Interviewer: The target is a DUF1684 domain-containing protein from Bacteroidota.
Target sequence: MKTIVAALLICCFATVQAQNNYNDSIQQYLSKYVKEHEVVTGDNKKGFRFYAPNPAYRFVARFEKAADSKWFNMPTSGKIQKAFRIYGTLYFSKGDTAIQLPVYQSQSLLESPRYRENLFLPFTDLTSGDETYASGRYLDLKLGDIQNGRIVLDFNKAYNPYCAYVTGKYNCPIPPRANQLPIAVMAGEKTFSGHIVAE
Starting binder, a nanobody numbered straight through from its first residue: QVQLVESGGGLVQAGGSLRLSCTASGYTSNIDVMAWYRQAPGKERELVAAISRTGSTEYADSVKGRFTISRDNTKNTVSLQMDSLKPEDTAVYYCNAQVDVPPGPTERLFWGQGTQVTVSS

A model of the two together, with the target as the first chain:
């Protein structure tokens, strides 16, 4: 009885400690994101809003590389479209909901020696236009994040396009229909509450 | 990180032609869009023409059929051939480069110093 109770208490402590370390890691990531933000400056940074860190929105997704993908012009918020191709598809589940989520390579980033390993993951979800930016949010991934056909997909790192802070300046990719998630992603950046700059 | 140098401006009679040129230097490998903007006195800066890395072009309605943008990716040069010039085309013309960087692909904008184009009537 006492030995079983002591073992259960040790397991609960280890679980709480792992949760706190994850939450601290996400808070450190978001702190850096706010500090280094190139579009929102000064006191306007107080307008950033985030969900509390939630490991339920961190997934280990199966990755399947696209066999033969073509460049296409992804629509943007502006007049200029941007060239992308599907690099592959991420597979994961939230509860009973199975999700397939395309991930993209940007042609302009692929041609940069510094950025050619970047992958782009635009999405909308059931929070879009409610608690989060109406036109969707982004995740950045890298080729090196794919290991043994798996990749960590952590929506706690989801962020707003720059167009959420400034109108009339940027050509922000619009998430394709295939990237409209049928779940509420209650993690990552929320609707900006600061001053939105008109160009 | 990217420096833009314009040339080819000047004074020309209405109906004449000019060719503007702009050369980019520095970190040029990920320039996505090069463009020409113009600003007449007392007016807002406006897009004249843009060209993507893949050759897609856009023109202001006021210059369609008269102006031609072209790009040489190996020389990192964009040119604007301006034909059938009108007094209304008088402005300072600015070269613009749009460099995509993370997060996402997001544009960083770089501007040249501008070159004056004056079209006399």
């Amino acid at each position: 009885m006492k030995t079983i109770v002591a073992a259960l208490l040790i397991c609960c402590f280890a679980t709480v400690q792992a949760q706190n370390n994850y939450n601290d890691s996400i808070q450190q990531y978001l702190s850096k994101y706010v500090k280094e933000h190139e579009v929102v400056t000064g006191d306007n940074k107080k307008g950033f809003r985030f969900y509390a860190p939630n490991p339920a929105y961190r997934f280990v997704a199966r990755f399947e590389k696209a066999a033969d993908s073509k460049w296409f012009n992804m629509p943007t918020s502006g007049k200029i479209q941007k060239a992308f191709r599907i690099y592959g598809t991420l597979y994961f589940s939230k509860g009973d909901t199975a999700i397939q989520l395309p991930v993209y390579q940007s042609q302009s980033l692929l041609e940069s020696p510094r950025y050619r390993e970047n992958l782009f993951l635009p999405f909308t979800d059931l929070t879009s236009g409610d608690e989060t930016y109406a036109s969707g949010r982004y995740l950045d991934l890298k080729l090196g994040d794919i290991q043994n056909g798996r990749i960590v997909l952590d929506f706690n790192k989801a962020y707003n396009p720059y167009c959420a802070y400034v109108t009339g300046k940027y050509n922000c990719p619009i998430p394709p229909r295939a990237n409209q998630l049928p779940i509420a992603v209650m993690a990552g950046e929320k609707t900006f509450s600061g001053h939105i700059v008109a160009e | 990180q990217v420096q833009l140098v314009e040339s080819g401006g000047g004074l020309v009679q209405a109906g004449g032609s000019l060719r503007l040129s702009c050369t980019a230097s520095g970190y040029t490998s990920n320039i996505d869009v090069m463009a020409w903007y113009r600003q007449a006195p007392g007016k807002e800066r406006e897009l004249v023409a843009a060209i993507s890395r893949t050759g897609s072009t856009e023109y202001a309605d006021s210059v369609k059929g008269r102006f031609t943008i072209s790009r040489d990716n190996t020389k990192n040069t964009v040119s604007l051939q301006m034909d059938s010039l009108k007094p209304e085309d008088t402005a300072v013309y600015y070269c613009n480069a749009q460099v995509d960087v993370p997060p996402g692909p997001t544009e960083r904008l770089f501007w040249g110093q501008g070159t004056q184009v004056t079209v006399s009537s």
The structures here are computed, and so are the binding outcomes: no laboratory affinity measurement backs any of them. First round: if T106E/R108Y went into the binder, would the complex with the target be more or less stable?

Designer: Both mutations sit in CDR3. In the parent, the binder's Thr106 rests against the target's Tyr162 and Tyr170, and Arg108 forms a salt bridge with the target's Glu38. The prediction is less stable, by a wide margin, so the parent stays. The model gives no reliable placement for the variant, so there are no new contacts to read. One likely factor is that tyrosine has no positive charge to offer Glu38, but the pair doesn't show which mutation does the harm.

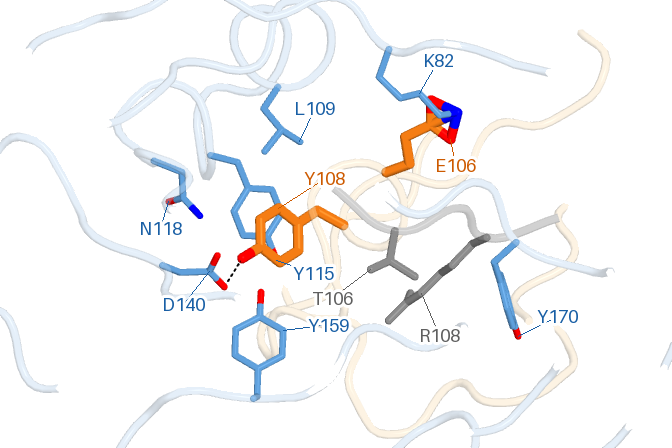
T106E/R108Y, with old side chains in gray, new ones in orange and target residues in blue, including Lys82, Tyr159 and Tyr170. Only one of the repeated predictions is pictured each time, with dashes for its possible hydrogen bonds; the text counts only contacts that most of the models share.

Interviewer: Next, S29R/R108K. Does this variant enhance binding of the binder to the target?

Designer: Ser29, in CDR1, only grazes the target's Glu111, Ser112 and Pro113. Arg108 still holds its salt bridge with Glu38. Yes, binding is predicted to improve, and both mutations carry forward into a new parent. Arg29 now lies against Pro113, while Lys108 finds no lasting partner on the target. Elsewhere, the binder's Asn30 gains a hydrogen bond to Ser112, and Pro105 reaches Lys82. Arginine's greater length probably helps at position 29, though the two mutations aren't separated.

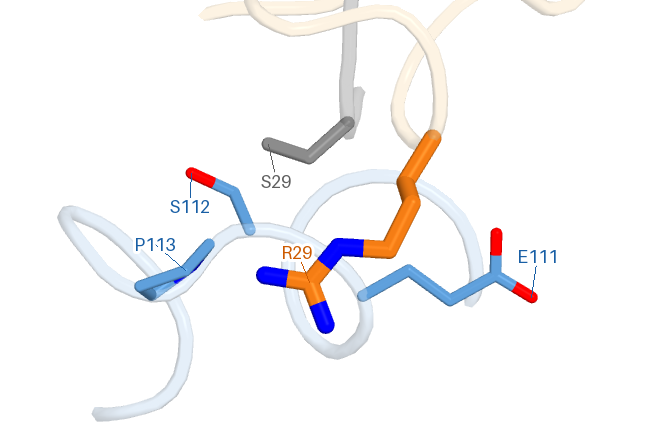
S29R beside the target's Glu111, Ser112 and Pro113.

Interviewer: Does T106E/E107I sacrifice binding strength?

Designer: Thr106 sits against Tyr162 and Tyr170, as before. Its neighbor Glu107 is busier: a salt bridge with the target's Lys82, plus hydrogen bonds to both the backbone and the side chain of Asn171. Yes, a large share of the strength is predicted to be sacrificed, and the parent stands. The variant's pose is too uncertain to interpret. Isoleucine can supply neither the charge nor the hydrogen bonds of Glu107, which may be part of the cost, but T106E changes at the same time.

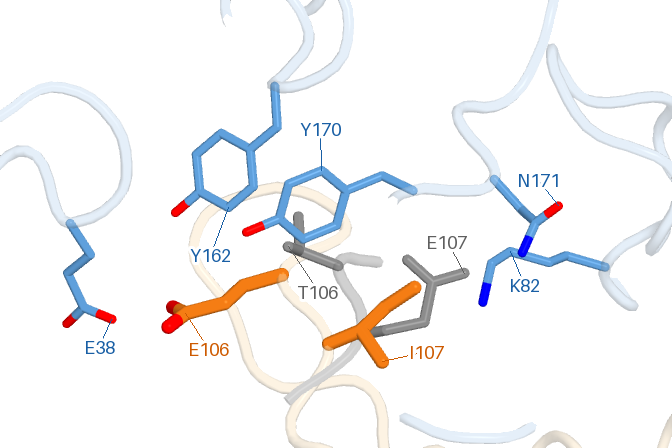
T106E/E107I near the target's Lys82, Tyr162, Tyr170 and Asn171.

Interviewer: Does P103I/T106Y weaken the interaction between the binder and the target?

Designer: Pro103 nestles against the target's Tyr159 and Tyr162, and Thr106 shares Tyr162 with it while also meeting Tyr170. Yes, the model expects a much weaker interaction, so the parent is unchanged. Again, no trustworthy pose comes back. Tyrosine is far larger than threonine and may not fit where two target tyrosines already sit, though P103I could be as much to blame.

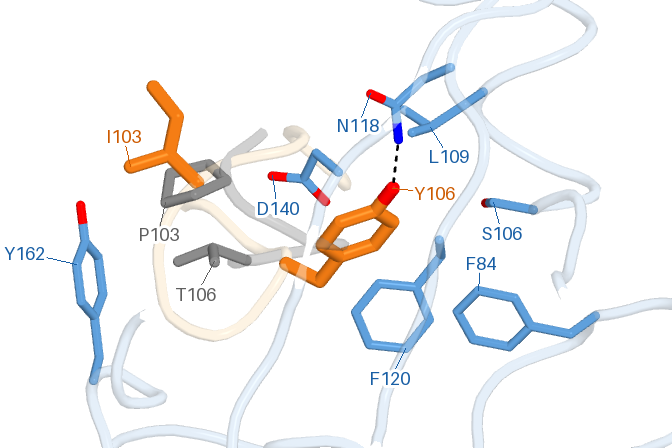
P103I/T106Y near the target's Tyr162, Phe120 and Asp140.

Interviewer: I'd welcome your opinion on whether Q98L/P102T pushes the affinity of the binder up or down.

Designer: Gln98 merely brushes the target's Ile80. Pro102 does more, covering Leu109 and Tyr115 on the target. Down, and steeply, according to the prediction; the parent holds. The variant can't be placed with confidence. Threonine is more polar than proline, so it may suit that greasy contact less well, but this hardly accounts for so large a drop.

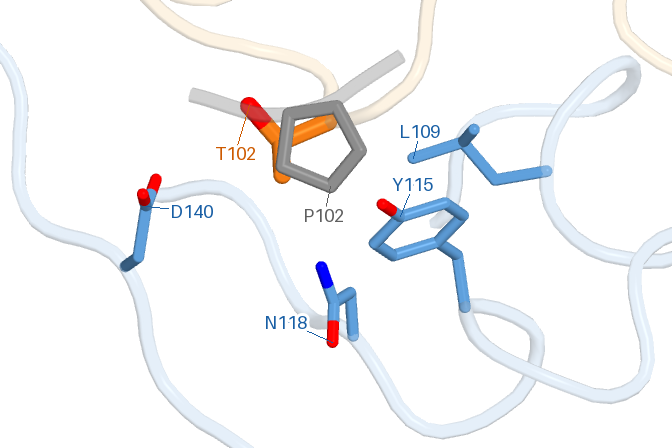
P102T near the target's Leu109, Tyr115 and Asn118.

Interviewer: Would the P103G/P105W variant outcompete the parent for the target?

Designer: Pro103 has its two tyrosines, Tyr159 and Tyr162. Pro105 touches a wider patch of the target: Lys82, Phe84, Leu109, Phe120 and Pro173. Plausibly it would lose; the predicted drop is plain rather than extreme, and the parent remains. There is no dependable pose to explain it. Glycine has no side chain to set against the tyrosines, which may matter, but the effect of Trp105 can't be judged from this pair.

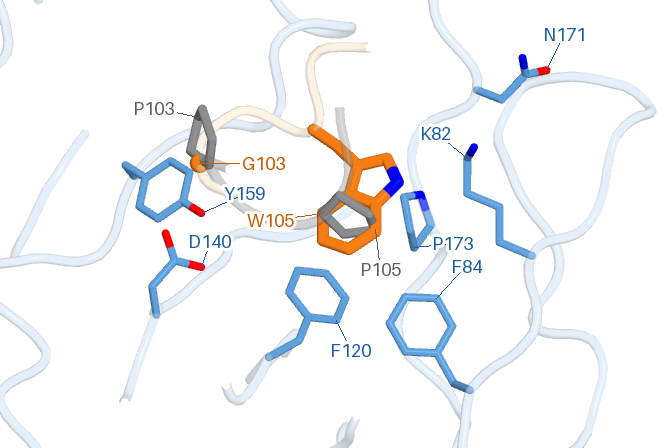
P103G/P105W near the target's Phe84, Phe120, Tyr159 and Pro173.

Interviewer: If P103I/G104F went into the binder, would the complex be more or less stable?

Designer: Pro103 is the residue resting on Tyr159 and Tyr162. Gly104 contributes through its backbone, which hydrogen-bonds to the target's Asp140 and Tyr159. Much less stable, the model predicts, so neither mutation is kept. The contacts of the variant can't be read reliably. Phenylalanine puts a bulky ring where glycine has nothing, and that may disturb the close backbone contact; P103I remains a possible contributor.

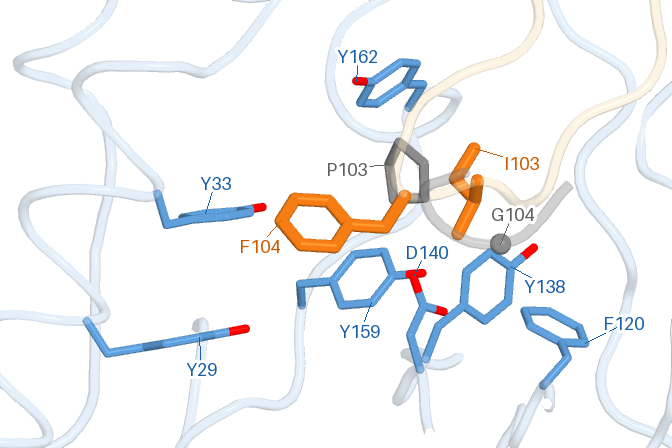
P103I/G104F laid onto the earlier design's pose, near the target's Phe120, Asp140, Tyr159 and Tyr162.

Interviewer: Does the D100Y/E107L variant enhance binding?

Designer: These are two acids that both form salt bridges with the target's Lys82. Asp100 also hydrogen-bonds to Ser108, and Glu107 to Asn171. No, binding is predicted to fall sharply, and the parent stays. No firm pose emerges. The simplest inference is that Lys82 loses two negative partners at once, since neither tyrosine nor leucine carries a charge.

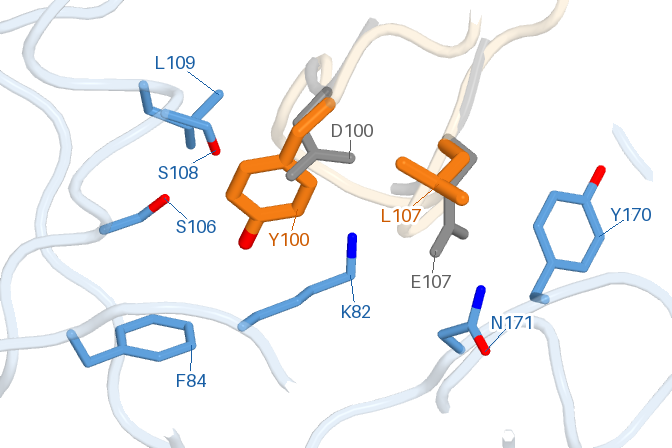
D100Y/E107L laid onto the earlier design's pose, near the target's Lys82, Ser108 and Asn171.

Interviewer: Does R53K/G104D sacrifice binding strength?

Designer: Arg53, in CDR2, forms a salt bridge with the target's Glu111. Gly104 still offers its backbone to Asp140 and Tyr159. Yes, some strength is predicted to be sacrificed, a plain loss, and the parent is retained. The pose is again unclear. Lysine at least keeps the positive charge at 53, whereas Asp104 brings a negative charge close to the target's own Asp140, so repulsion there is a reasonable suspicion.

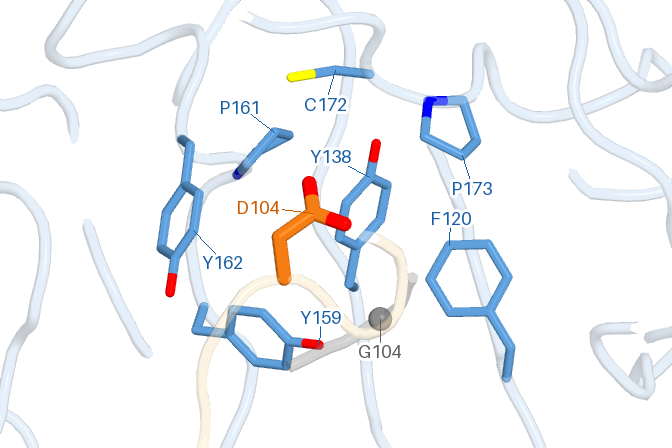
G104D near the target's Phe120, Tyr159 and Tyr162.

Interviewer: Does P105W/E107W weaken the interaction between the binder and the target?

Designer: Pro105 covers Lys82, Phe84, Leu109, Phe120 and Pro173. Glu107 has its salt bridge with Lys82 and its hydrogen bonds to Asn171. No, the interaction is predicted to tighten greatly, and both tryptophans join the parent. The pose shifts. Trp105 now spreads over Phe84, Ser106, Leu109, Asn118, Leu119 and Phe120, and hydrogen-bonds to Asp140. Trp107 lies along Ile80, Gln81, Lys82 and Asn171, with a backbone-to-backbone hydrogen bond to Asn171. The binder's Asp32 pairs with Lys82, and Leu47 and Ala50 reach Ile80, while Asn30 loses Ser112. The broad aromatic surface probably more than repays the lost charge, though the pair is not split.

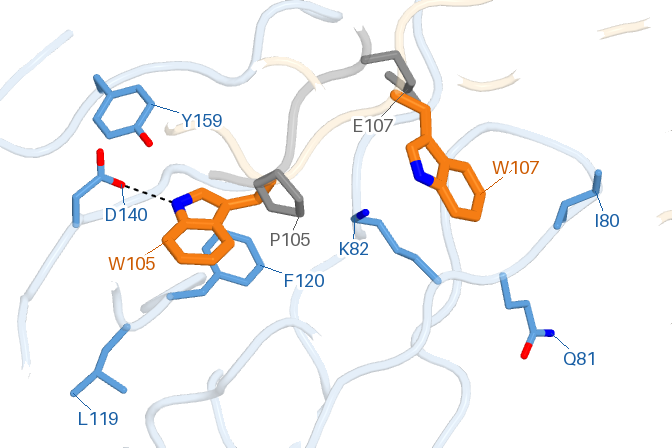
P105W/E107W near the target's Ile80, Lys82, Phe120 and Asp140.

Interviewer: I'd welcome your opinion on D100F/L109Y: does it push the affinity up or down?

Designer: Asp100 holds Lys82 by a salt bridge, hydrogen-bonds to Ser108 and touches the target's Leu109. The binder's own Leu109 lies against Lys169, Tyr170 and Asn171, with a backbone-to-backbone hydrogen bond to Lys169. Down, by a large predicted margin; the parent survives. Phe100 covers Lys82 and Phe84, but Tyr109 keeps no steady contact, and in the shifted pose Leu47 and Ala50 leave Ile80. Phenylalanine can't replace the charge of Asp100, a likely part of the loss alongside the failed contact at 109.

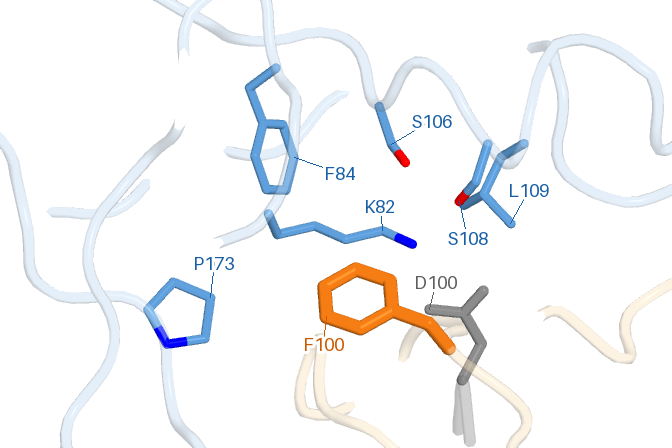
D100F near the target's Lys82, Phe84 and Ser108.

Interviewer: Would the D32N/L109M variant outcompete the parent?

Designer: Asp32, in CDR1, pairs with Lys82 and sits against Ser108. Leu109 has the Lys169, Tyr170 and Asn171 contacts just described. Plausibly not; the two are predicted to be evenly matched, and the parent is kept. Asn32 loses the salt bridge and only skims Ser108, while Met109 preserves every contact of the leucine. Pro103 gains a backbone hydrogen bond to Asn118. Asp100 still pairs with Lys82, which may be why losing the charge at 32 costs so little.

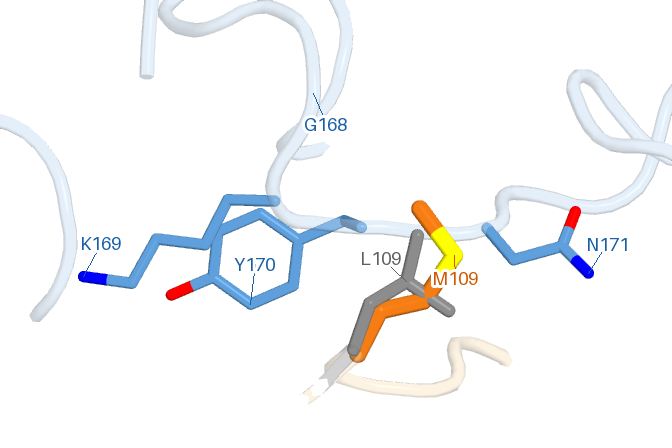
L109M near the target's Lys169, Tyr170 and Asn171.

Interviewer: If R53L/D100N went into the binder, would the complex be more or less stable?

Designer: Arg53 now just grazes Ser108 and Glu111. Asp100 keeps its salt bridge with Lys82 and its hydrogen bond to Ser108. Far less stable, by the prediction, so the parent stands. Leu53 has no steady contact, and Asn100 keeps only a faint touch on Ser108 and Leu109. Gln98 does gain a hydrogen bond to Lys82, but Trp107 loses Ile80. Asparagine is close to aspartate in size yet uncharged, so the missing charge is the likeliest culprit, with R53L not excluded.

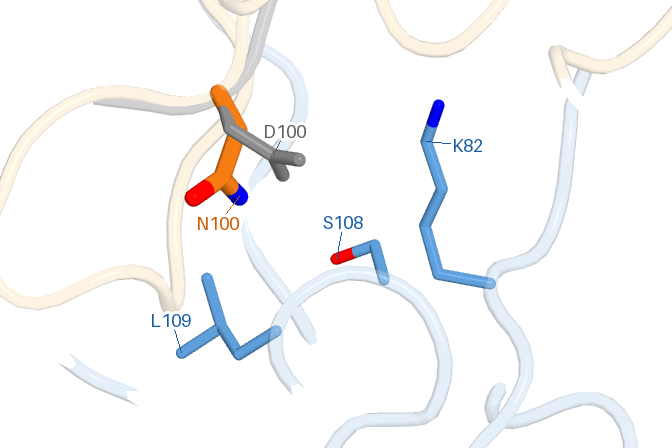
D100N near the target's Lys82, Ser108 and Leu109.

Interviewer: Does the E58N/L109V variant enhance binding?

Designer: Glu58, in CDR2, scarcely reaches Lys79 and Ile80. Leu109 is still set against Lys169, Tyr170 and Asn171. Yes, binding is predicted to improve, and both mutations enter the parent. Asn58 has no lasting contact, and Val109 retains everything the leucine had, including the backbone hydrogen bond. Thr106 gains Tyr170 and Lys108 gains Lys169. Those are small changes, and the contacts don't really explain the improvement.

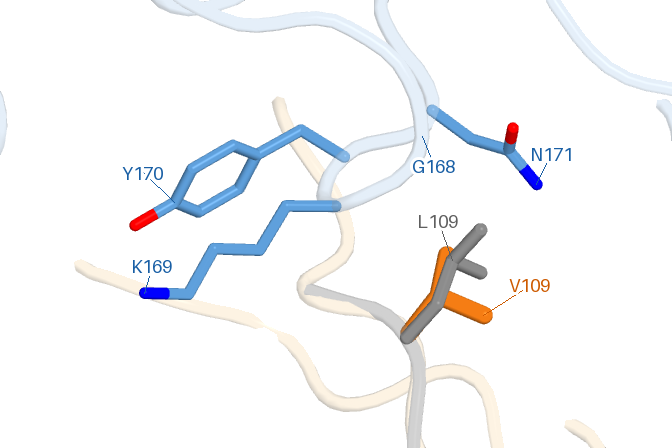
L109V near the target's Lys169, Tyr170 and Asn171.

Interviewer: Does D32W/W105F sacrifice binding strength?

Designer: Asp32 provides a salt bridge to Lys82. Trp105 spans Phe84 through Phe120 and hydrogen-bonds to Asp140. Yes, much of the strength is predicted to be sacrificed, and the parent remains. Trp32 finds new contacts, including a hydrogen bond to the backbone of Gln81. Phe105 keeps Phe84, Ser106, Leu109 and Phe120 but loses Asn118, Leu119 and Asp140. The pose shifts, and Tyr37, Leu47 and Gln98 leave Ile80. Phenylalanine's ring has no polar group to hydrogen-bond with Asp140, a probable part of the cost.

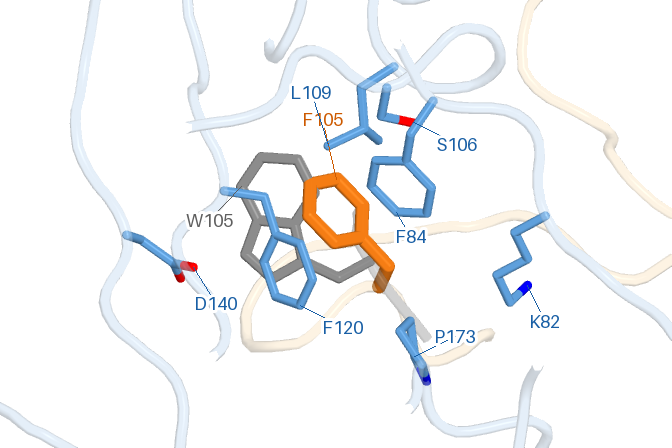
W105F near the target's Phe84, Leu109, Phe120 and Asp140.

Interviewer: Does T54I/P103K weaken the interaction?

Designer: Thr54, in CDR2, just skims Gln107. Pro103 makes a backbone hydrogen bond to Asn118 and rests on Asp140. Yes, the interaction is predicted to weaken greatly, and the parent is unchanged. Ile54 meets Glu111, and Lys103 forms a salt bridge with Glu38, but Pro103's contacts disappear, as do those of Val33 and Leu47 with Ile80. The new charge pair apparently doesn't compensate.

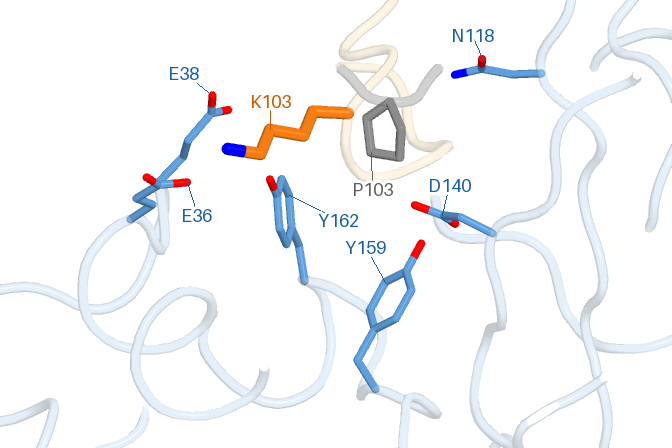
P103K near the target's Glu38, Asn118 and Asp140.

Interviewer: Which design stands as the overall best, and what does it carry?

Designer: It is the parent from the E58N/L109V round, carrying S29R, E58N, P105W, E107W, R108K and L109V. It is predicted to bind far better than the starting binder.
Best design: QVQLVESGGGLVQAGGSLRLSCTASGYTRNIDVMAWYRQAPGKERELVAAISRTGSTNYADSVKGRFTISRDNTKNTVSLQMDSLKPEDTAVYYCNAQVDVPPGWTWKVFWGQGTQVTVSS

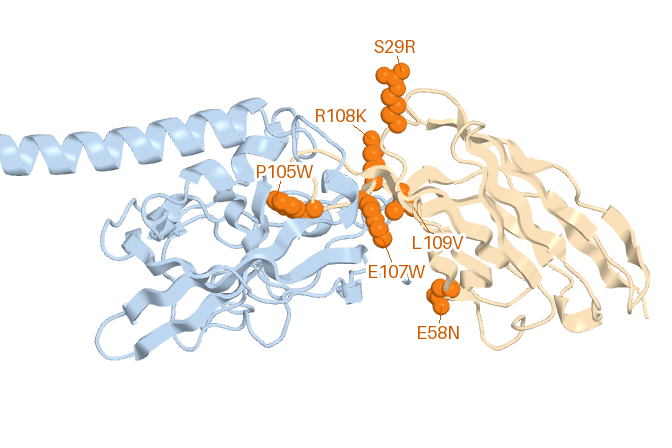
The whole complex, target in pale blue and binder in pale orange, with side chains that differ from the start shown as orange spheres.

Interviewer: So what does this target want from a binder?

Designer: The predictions favor a CDR3 that does most of the work. At 105 and 107 they favor tryptophan: broad aromatic surface over Phe84, Leu109 and Phe120 on one side and Ile80 on the other, with a hydrogen bond to Asp140 from 105. The two arrive together, so their shares are unknown. Isoleucine and leucine at 107, and phenylalanine at 105, appear only in losing pairs.

Position 100 wants a negative charge for Lys82; tyrosine, phenylalanine and asparagine all sit in losing pairs. The acid at 32 looks less critical, since asparagine there comes out even. Position 109 accepts leucine, methionine or valine against Lys169 and Tyr170, while tyrosine loses its contacts.

Keep proline at 102 and 103, glycine at 104 and threonine at 106. Every replacement tried there falls in a losing pair, so the caution is consistent, but blame is never isolated. Arginine at 29 and lysine at 108 are acceptable together. Above all, avoid trading Asp100's charge for a neutral side chain, or crowding Gly104 with bulk or a negative charge beside Asp140.